# Substitutions in a minibinder against a Planctomycetota Hpt domain

The surface that the binder covers on this Hpt domain protein from Planctomycetota is mostly helical, with a short loop. It contains a cluster of methionines, along with several arginines and other polar side chains.

Target sequence: MTSTTTTNSSIIDYDELIDRMMGSAAMASRMLKRFVETARVDCDDLESTVRLGDKSTLSSLAHRHKGTARTMAMPRVAEVAAELERRAHSDSTSELLGLVDELRQLHGEVSRIEEIGLSNLPCNQGREE

The starting design is a minibinder of 86 residues: STLEEIRETAEELIKALEENNREKIIELTKRLIELLKEAKEKGLVDEIKVTNLIRAAEHILEAAENDDYPADIHKSVIEHELLGYI

A model of the two together, with the target as the first chain:
């Protein structure tokens, strides 16, 4: 007997996201769409700030991104943003750009989930609007 | 009344979020949680809804206490799910 949990690794903790949206699946979907729509600009701003060498601004932008990711229940995104914030003053430009690239990859995964729809993921089946 | 105080506190919290005033966000969110618990005890709000509101407010407080307060997300949630409810 194969115990089939069709859970793909989820970058978004759906139960926590619903809790943060006051129990509203509709609000969760709406906020996820907004997050995806701004993600490229956020990453572009982080990259530009790294290249300019503005460590203080980089730390502030990374801190804000971490808070947004935590509120959207995206622990892996929040973890990479926290690393970027923590390492902003100590790491080389090359190392910091590597963290921004990790964020871009994670945002790609989030964008795919938004296109599929939160309620349509196998691990979220039975949780509708 | 408790419900009037909840509305007033939520409106002030939205202003504090717009101003990015961390100390006020913390103060007003703590007050909101107390008022929501009072509303729950008095049976003024559907018990499931008020429990969800309290849980979400506790998340807002945690974010503000850790300097992780994404103002626009929290504003939208309060406006639609709390003020739109009451």

All structures and binding outcomes described here are computational predictions, not laboratory measurements.

At the start, the binder's third and fourth helices and the loop between them form the interface. The third helix lies against target Asp19, Arg20 and Met22, and the loop reaches the stretch from target His63 to Thr71. The fourth helix covers target Met21, Met22, Met27, Met31 and Met72. Each candidate is made from the best design so far, called the current lead, and is compared with it.

## Serine in place of Glu81

Binder Glu81, on the fourth helix, rests against target Met22, Ser24 and Met27 and hydrogen-bonds to Ser24. With serine here, the candidate ranks worse than the starting design, which remains the current lead.

The prediction yields no reliable binding arrangement. Serine can form hydrogen bonds, but it is probably too short to reach the same partner or cover the methionines.

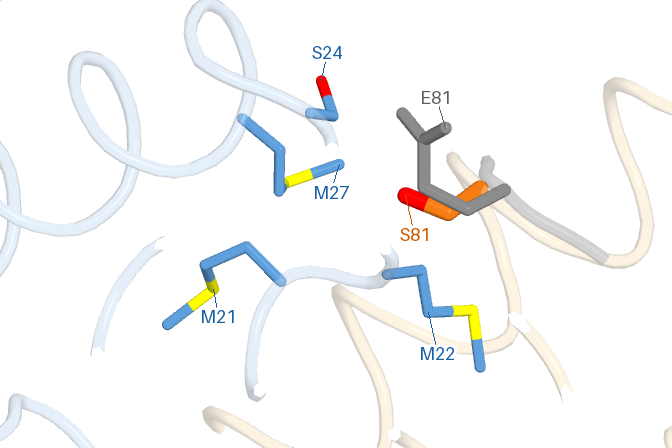
Serine in place of binder Glu81 near target Met22, Ser24 and Met27, with the old side chain in gray, the new one in orange and target residues in blue. These views use one predicted model apiece and draw its polar contacts as dashes; the text counts only contacts that most of the models share.

## Isoleucine in place of Glu81

The same binder glutamate, with its methionine contacts and its hydrogen bond to target Ser24, now becomes isoleucine. This substitution is predicted to impair binding and is set aside.

Again the binder's placement is uncertain. A hydrophobic side chain might seem suited to methionines, but isoleucine has no polar tip for target Ser24. The position may need both reach and a hydrogen-bond acceptor.

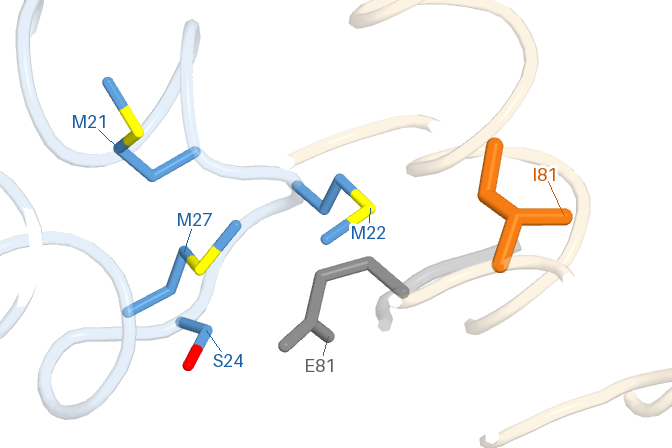
Isoleucine in place of binder Glu81, beside target Met21, Met22, Ser24 and Met27.

## Alanine in place of Asn66 and valine in place of Leu82

Binder Asn66, on the third helix, has no consistent target contact, while Leu82, on the fourth, only grazes target Met22. Changed together to alanine and valine, they give a candidate that ranks worse, and neither is kept.

No dependable bound structure emerges, and the sparse original contacts do not explain why. Either substitution, or both, could be responsible.

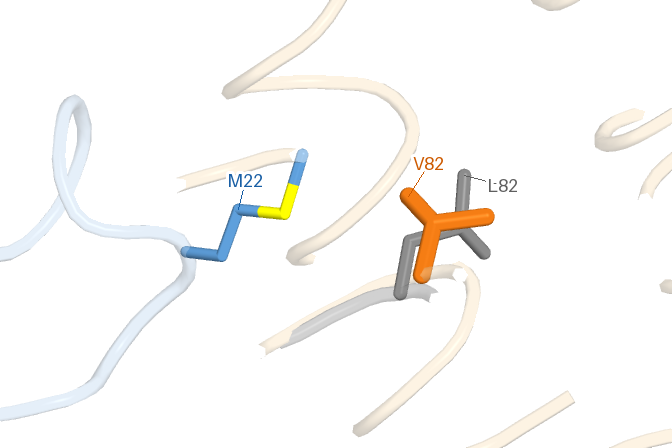
Valine in place of binder Leu82 near target Met22, with the variant superimposed on the earlier design's pose.

## Glutamine in place of Asp68

In the binder's loop, Asp68 forms a salt bridge with target Arg70. Glutamine in its place leaves the ranking essentially unchanged, so the aspartate stays.

The glutamine hydrogen-bonds to target Arg70 and lies against His63 and Gly67. These contacts may make up for the lost charge pairing, which suggests that a salt bridge is not essential here.

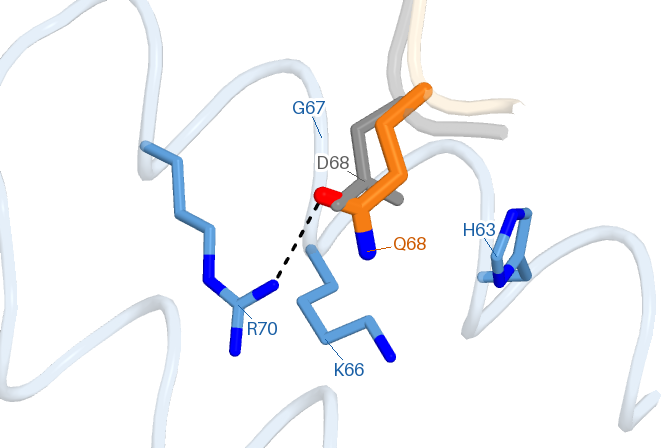
Glutamine in place of binder Asp68, with target His63, Lys66, Gly67 and Arg70.

## Glycine in place of Ala56

The methyl group of binder Ala56, on the third helix, sits against target Met22. When glycine replaces it, the modelled interface improves greatly, and this candidate becomes the current lead.

Gly56 only brushes target Asp19 and Met22, so new contacts of its own do not account for the gain. Glycine usually costs a helix some stability, but having no side chain can let two surfaces approach closely. A plausible reading is that even a methyl group crowds this spot.

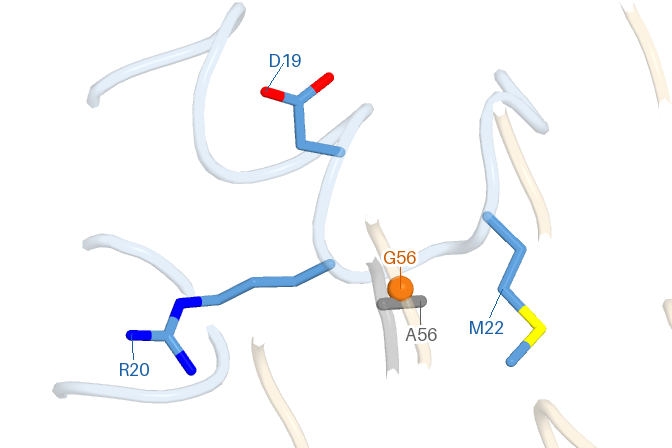
Glycine in place of binder Ala56, opposite target Asp19, Arg20 and Met22.

## Glutamate in place of Ser76

Binder Ser76, on the fourth helix, touches target Met31 and hydrogen-bonds to Arg34. Glutamate here is predicted to stabilize the complex, and it joins Gly56 in the current lead.

The new carboxylate forms salt bridges with target Arg30 and Arg34. These arginines lie about a helical turn apart on the same face, and a longer, negatively charged side chain probably complements them better than a short hydroxyl can.

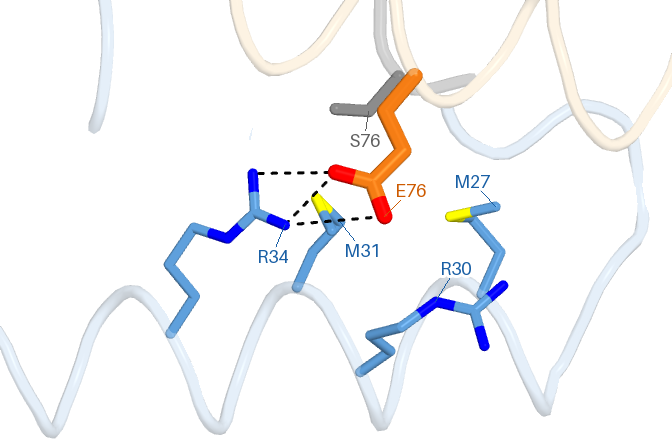
Glutamate in place of binder Ser76, with target Met27, Arg30, Met31 and Arg34.

## Glycine in place of His74

Binder His74, also on the fourth helix, makes only glancing contact with target Thr71. The glycine candidate ranks about level with the current lead and is not adopted.

Gly74 has no persistent contact with the target. The histidine apparently contributes little to the interface, and removing it seems to relieve no crowding.

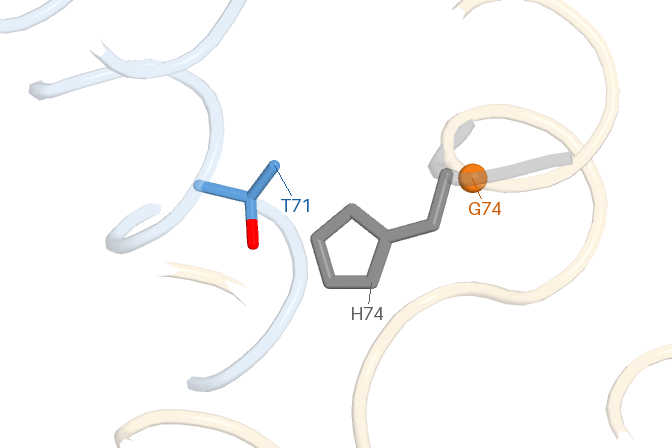
Glycine in place of binder His74, near target Thr71.

## Methionine in place of Ile78

Binder Ile78 lies on the fourth helix, just within reach of target Met22. The modelled interface deteriorates when methionine takes its place, so isoleucine is retained.

The methionine's contact with target Met22 is equally faint, leaving the result unexplained by the contacts. The branched isoleucine may be better at supporting the binder's own helices.

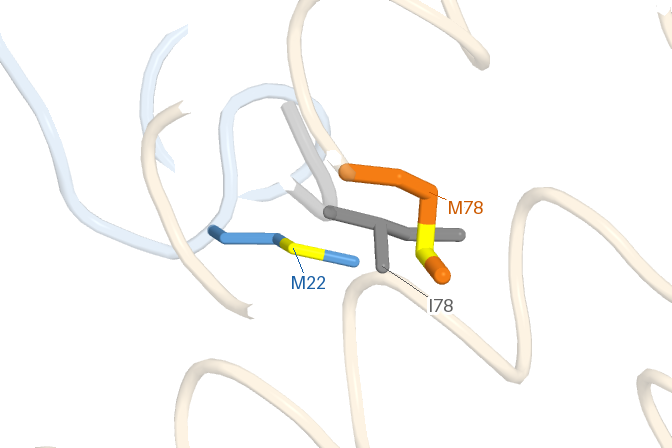
Methionine in place of binder Ile78, near target Met22.

## Tyrosine in place of Gly56

Binder Gly56, lightly touching target Asp19 and Met22, is exchanged for tyrosine. The candidate ranks far worse, and the current lead keeps its glycine.

The complex can no longer be modelled with confidence. Glycine, alanine and tyrosine rank in order of increasing size, from best to worst, which supports the inference that the target leaves almost no room here.

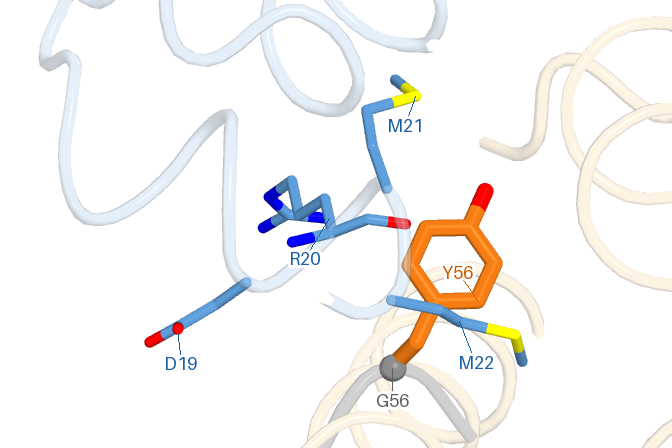
Tyrosine in place of binder Gly56, overlaid on the earlier design's pose with target Asp19, Arg20, Met21 and Met22.

## Tyrosine in place of Asn52

In the current lead, binder Asn52 on the third helix lies against target Met22 and Gly23. Predicted binding is much the same with tyrosine, and the substitution is not carried forward.

The ring keeps those contacts and extends to target Ile18 and Asp19, while binder Lys49 gains a hydrogen bond to the backbone of target Met22. There is evidently space for a large residue, but touching more of the target does not by itself raise the ranking.

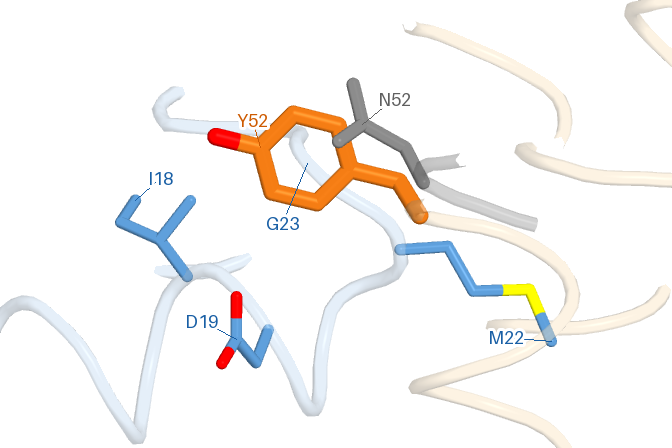
Tyrosine in place of binder Asn52, with target Ile18, Asp19, Met22 and Gly23.

## Glutamine in place of His80

Binder His80, on the fourth helix, leans on target Met27. Substituting glutamine is predicted to destabilize the complex, so the histidine stays.

Gln80 still touches target Met27 and adds a hydrogen bond to Arg30. The flat histidine ring may cover the methionine better than a flexible amide does, and an exposed hydrogen bond, competing with water, may be poor compensation.

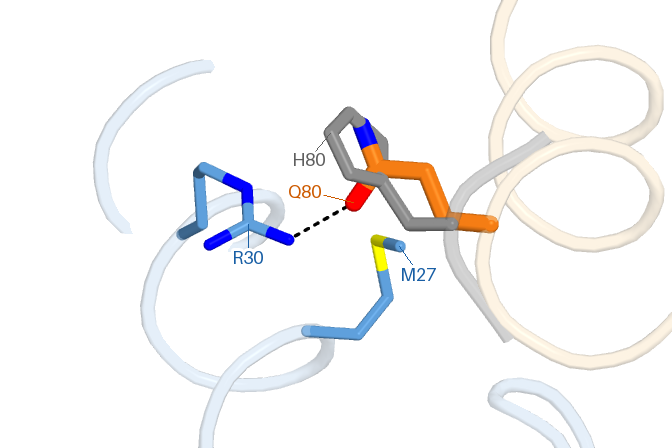
Glutamine in place of binder His80, beside target Met27 and Arg30.

## Methionine in place of Asn52

This candidate puts methionine where binder Asn52 meets target Met22 and Gly23. It ranks worse, leaving the current lead as it is.

Met52 touches only target Gly23, although binder Leu82 now settles against target Met22. Asparagine and tyrosine both reach that methionine from position 52, so losing this contact may be the cost. Hydrophobicity alone does not seem to secure it.

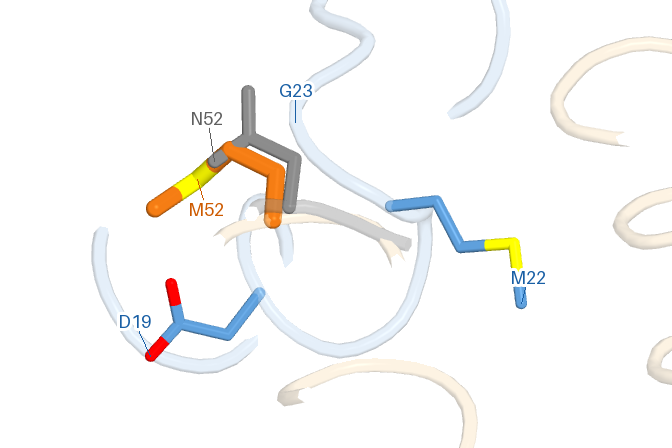
Methionine in place of binder Asn52, near target Asp19, Met22 and Gly23.

## Serine in place of Leu83

Binder Leu83, late in the fourth helix, makes no regular contact with the target. With serine at this position the candidate ranks worse and is dropped.

Serine makes no such contact either, so the cause is probably indirect. A small polar residue could loosen the binder's internal packing or weaken the helix that presents so much of its interface.

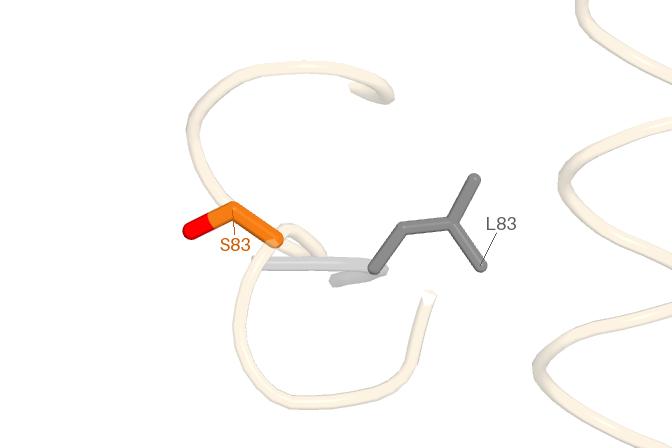
Serine in place of binder Leu83, with no target residue close enough to be drawn.

## Glutamate in place of both Asp67 and Val77

Binder Asp67, in the loop, has a backbone hydrogen bond with target His63, and binder Val77, on the fourth helix, nestles among target Met21, Met22 and Met27. Turning both into glutamate is predicted to impair binding, and the pair is discarded.

Glu67 touches target Gly67 and forms a salt bridge with Arg70, but the bond to His63 is gone. Glu77 keeps target Met21 and Met27 and loses Met22. Nearby contacts shift too: binder Tyr69 gains target Gly67 and Thr71, binder Pro70 trades target Thr71 for Arg64, and binder Ile73 leaves target Met31 and Thr71. A charge among methionines is a likely penalty, though the two substitutions cannot be judged separately.

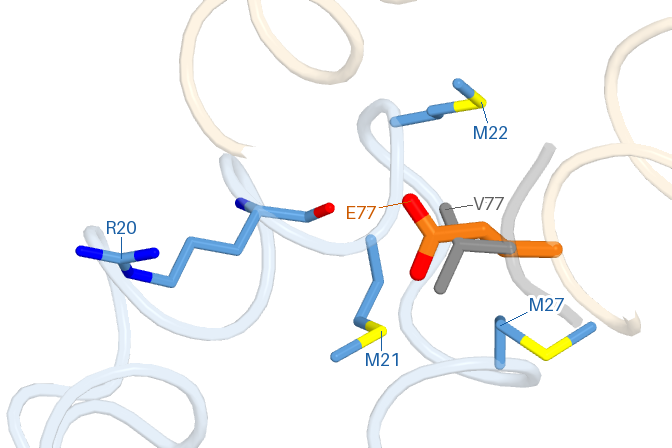
Glutamate in place of binder Val77, with target Arg20, Met21, Met22 and Met27.

## Arginine in place of His59 and glutamate in place of Asp68

Binder His59, on the third helix, rests on target Asp19 and Arg20. Binder Asp68 by now hydrogen-bonds to target His63 and touches Gly67, besides pairing with Arg70. With arginine at 59 and glutamate at 68, the modelled interface improves, and both enter the current lead.

Arg59 forms a salt bridge with target Glu16, although it also lies against the like-charged Arg20. Glu68 pairs with target Lys66 as well as Arg70, while binder Ile73 loses contact with target Thr71. The longer side chains plausibly help by reaching additional opposite charges, but neither can be credited alone.

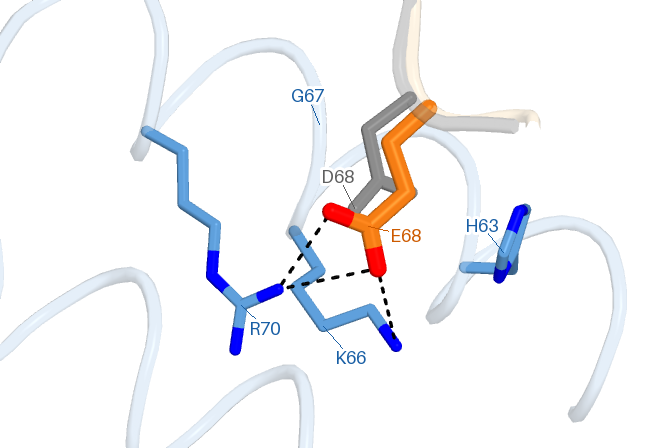
Glutamate in place of binder Asp68, with target His63, Lys66, Gly67 and Arg70.

## Valine in place of Ile14 and phenylalanine in place of Leu53

Binder Ile14, on the first helix, has no lasting target contact, whereas Leu53, on the third, presses against target Met22. The candidate carrying valine and phenylalanine at these positions ranks worse and is not kept.

Val14 stays off the interface, and Phe53 still contacts target Met22. Binder Ile73 regains target Thr71, but binder Glu68 no longer lies against target Lys66, and binder Val77 loses target Met27. The bulkier ring may shift the binder, though this pair alone cannot establish that.

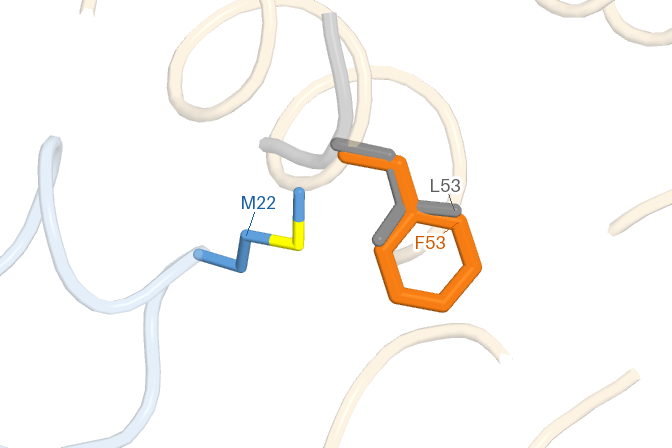
Phenylalanine in place of binder Leu53, against target Met22.

## Valine in place of Glu81

Binder Glu81 still spans target Met22, Ser24 and Met27, with its hydrogen bond to Ser24. Valine in its place is predicted to destabilize the complex, so glutamate remains.

Val81 touches the same residues without the hydrogen bond. Binder Ile73 and Leu82 pick up target Thr71 and Met22, respectively, while binder Val77 loses target Met27. Together with serine and isoleucine, this suggests that the position needs a long side chain with a polar end.

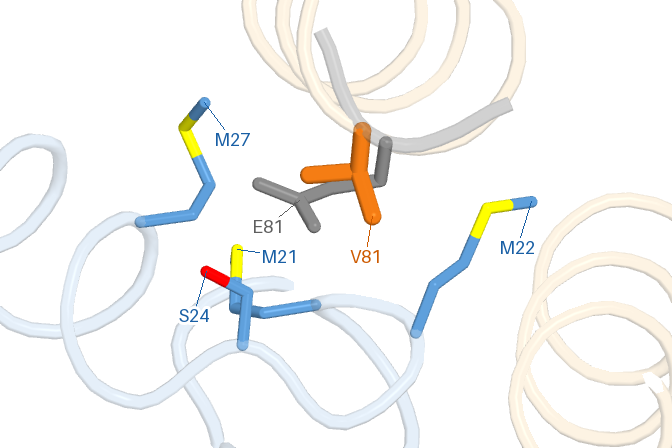
Valine in place of binder Glu81, beside target Met21, Met22, Ser24 and Met27.

## Valine in place of Ile14

Here valine replaces binder Ile14, which lies off the interface, with no accompanying change. The ranking holds roughly steady, and the current lead stands.

Valine likewise makes no steady target contact. Since it is tolerated alone, phenylalanine at binder position 53 is the likelier cause of the earlier pair's decline.

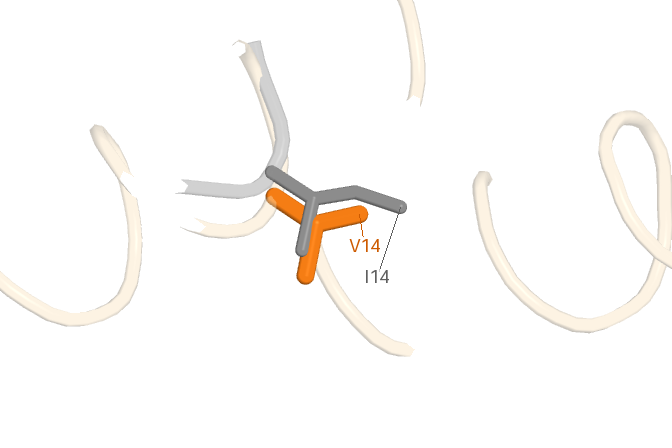
Valine in place of binder Ile14, with no target residue near enough to be shown.

## Arginine in place of Glu41

Binder Glu41, on the second helix, does not consistently touch the target. Reversing its charge with arginine makes no appreciable difference to predicted binding, and the substitution is left out.

Arg41 also stays clear of the target, so its charge probably matters little. A hydrogen bond appears between binder His80 and target Arg30, without evident benefit.

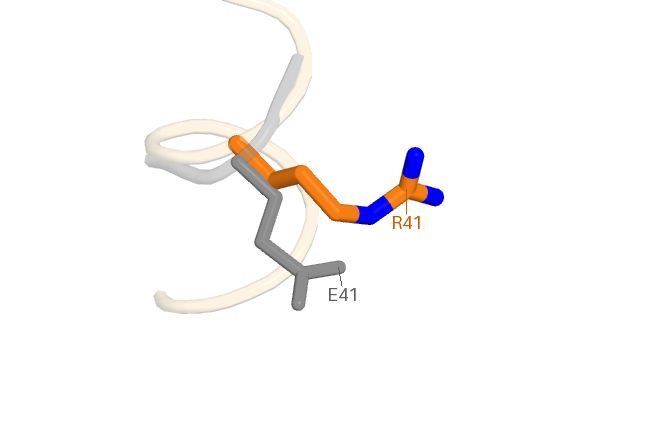
Arginine in place of binder Glu41, with no target residue within drawing range.

## The resulting design

The best design overall carries glycine in place of Ala56, arginine in place of His59, and glutamate in place of both Asp68 and Ser76. It ranks far better than the starting design, and its interface is predicted with confidence.

Final sequence: STLEEIRETAEELIKALEENNREKIIELTKRLIELLKEAKEKGLVDEIKVTNLIRGAERILEAAENDEYPADIHKEVIEHELLGYI

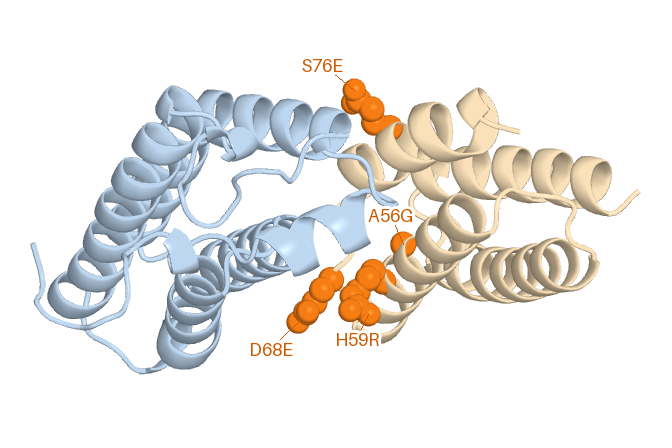
The whole final complex, with the target in pale blue, the binder in pale orange and side chains that differ from the start as orange spheres.

## What this target wants from a binder

The predictions favor a close, largely hydrophobic fit over the target's methionines. Binder Leu53 covers target Met22, binder Val77 meets target Met21, Met22 and Met27, and binder Ile73 meets target Met31 and Met72. Binder position 56 does best with no side chain. Position 52 accepts asparagine or tyrosine, position 80 prefers histidine to glutamine against target Met27, and position 81 favors a glutamate that hydrogen-bonds to target Ser24.

Around this patch, the predictions favor complementary charges. Binder Glu76 pairs with target Arg30 and Arg34, and binder Asp72 and Glu62 pair with target Arg34 and Arg20, respectively. Binder Arg59 and Glu68, favored as a pair, reach target Glu16 and target Lys66 and Arg70, respectively. In the binder's loop, Asp67 holds target His63 through a backbone hydrogen bond, and Pro70 rests on target Gly67, Thr68 and Thr71.

The modelled outcomes argue against bulk at binder position 56, short or purely hydrophobic residues at 81, and methionine at 52. Less certainly, they disfavor an aromatic ring at 53 and a charge at 77. They also favor keeping binder Ile78 and Leu83, which may support the interface while making little or no contact with the target.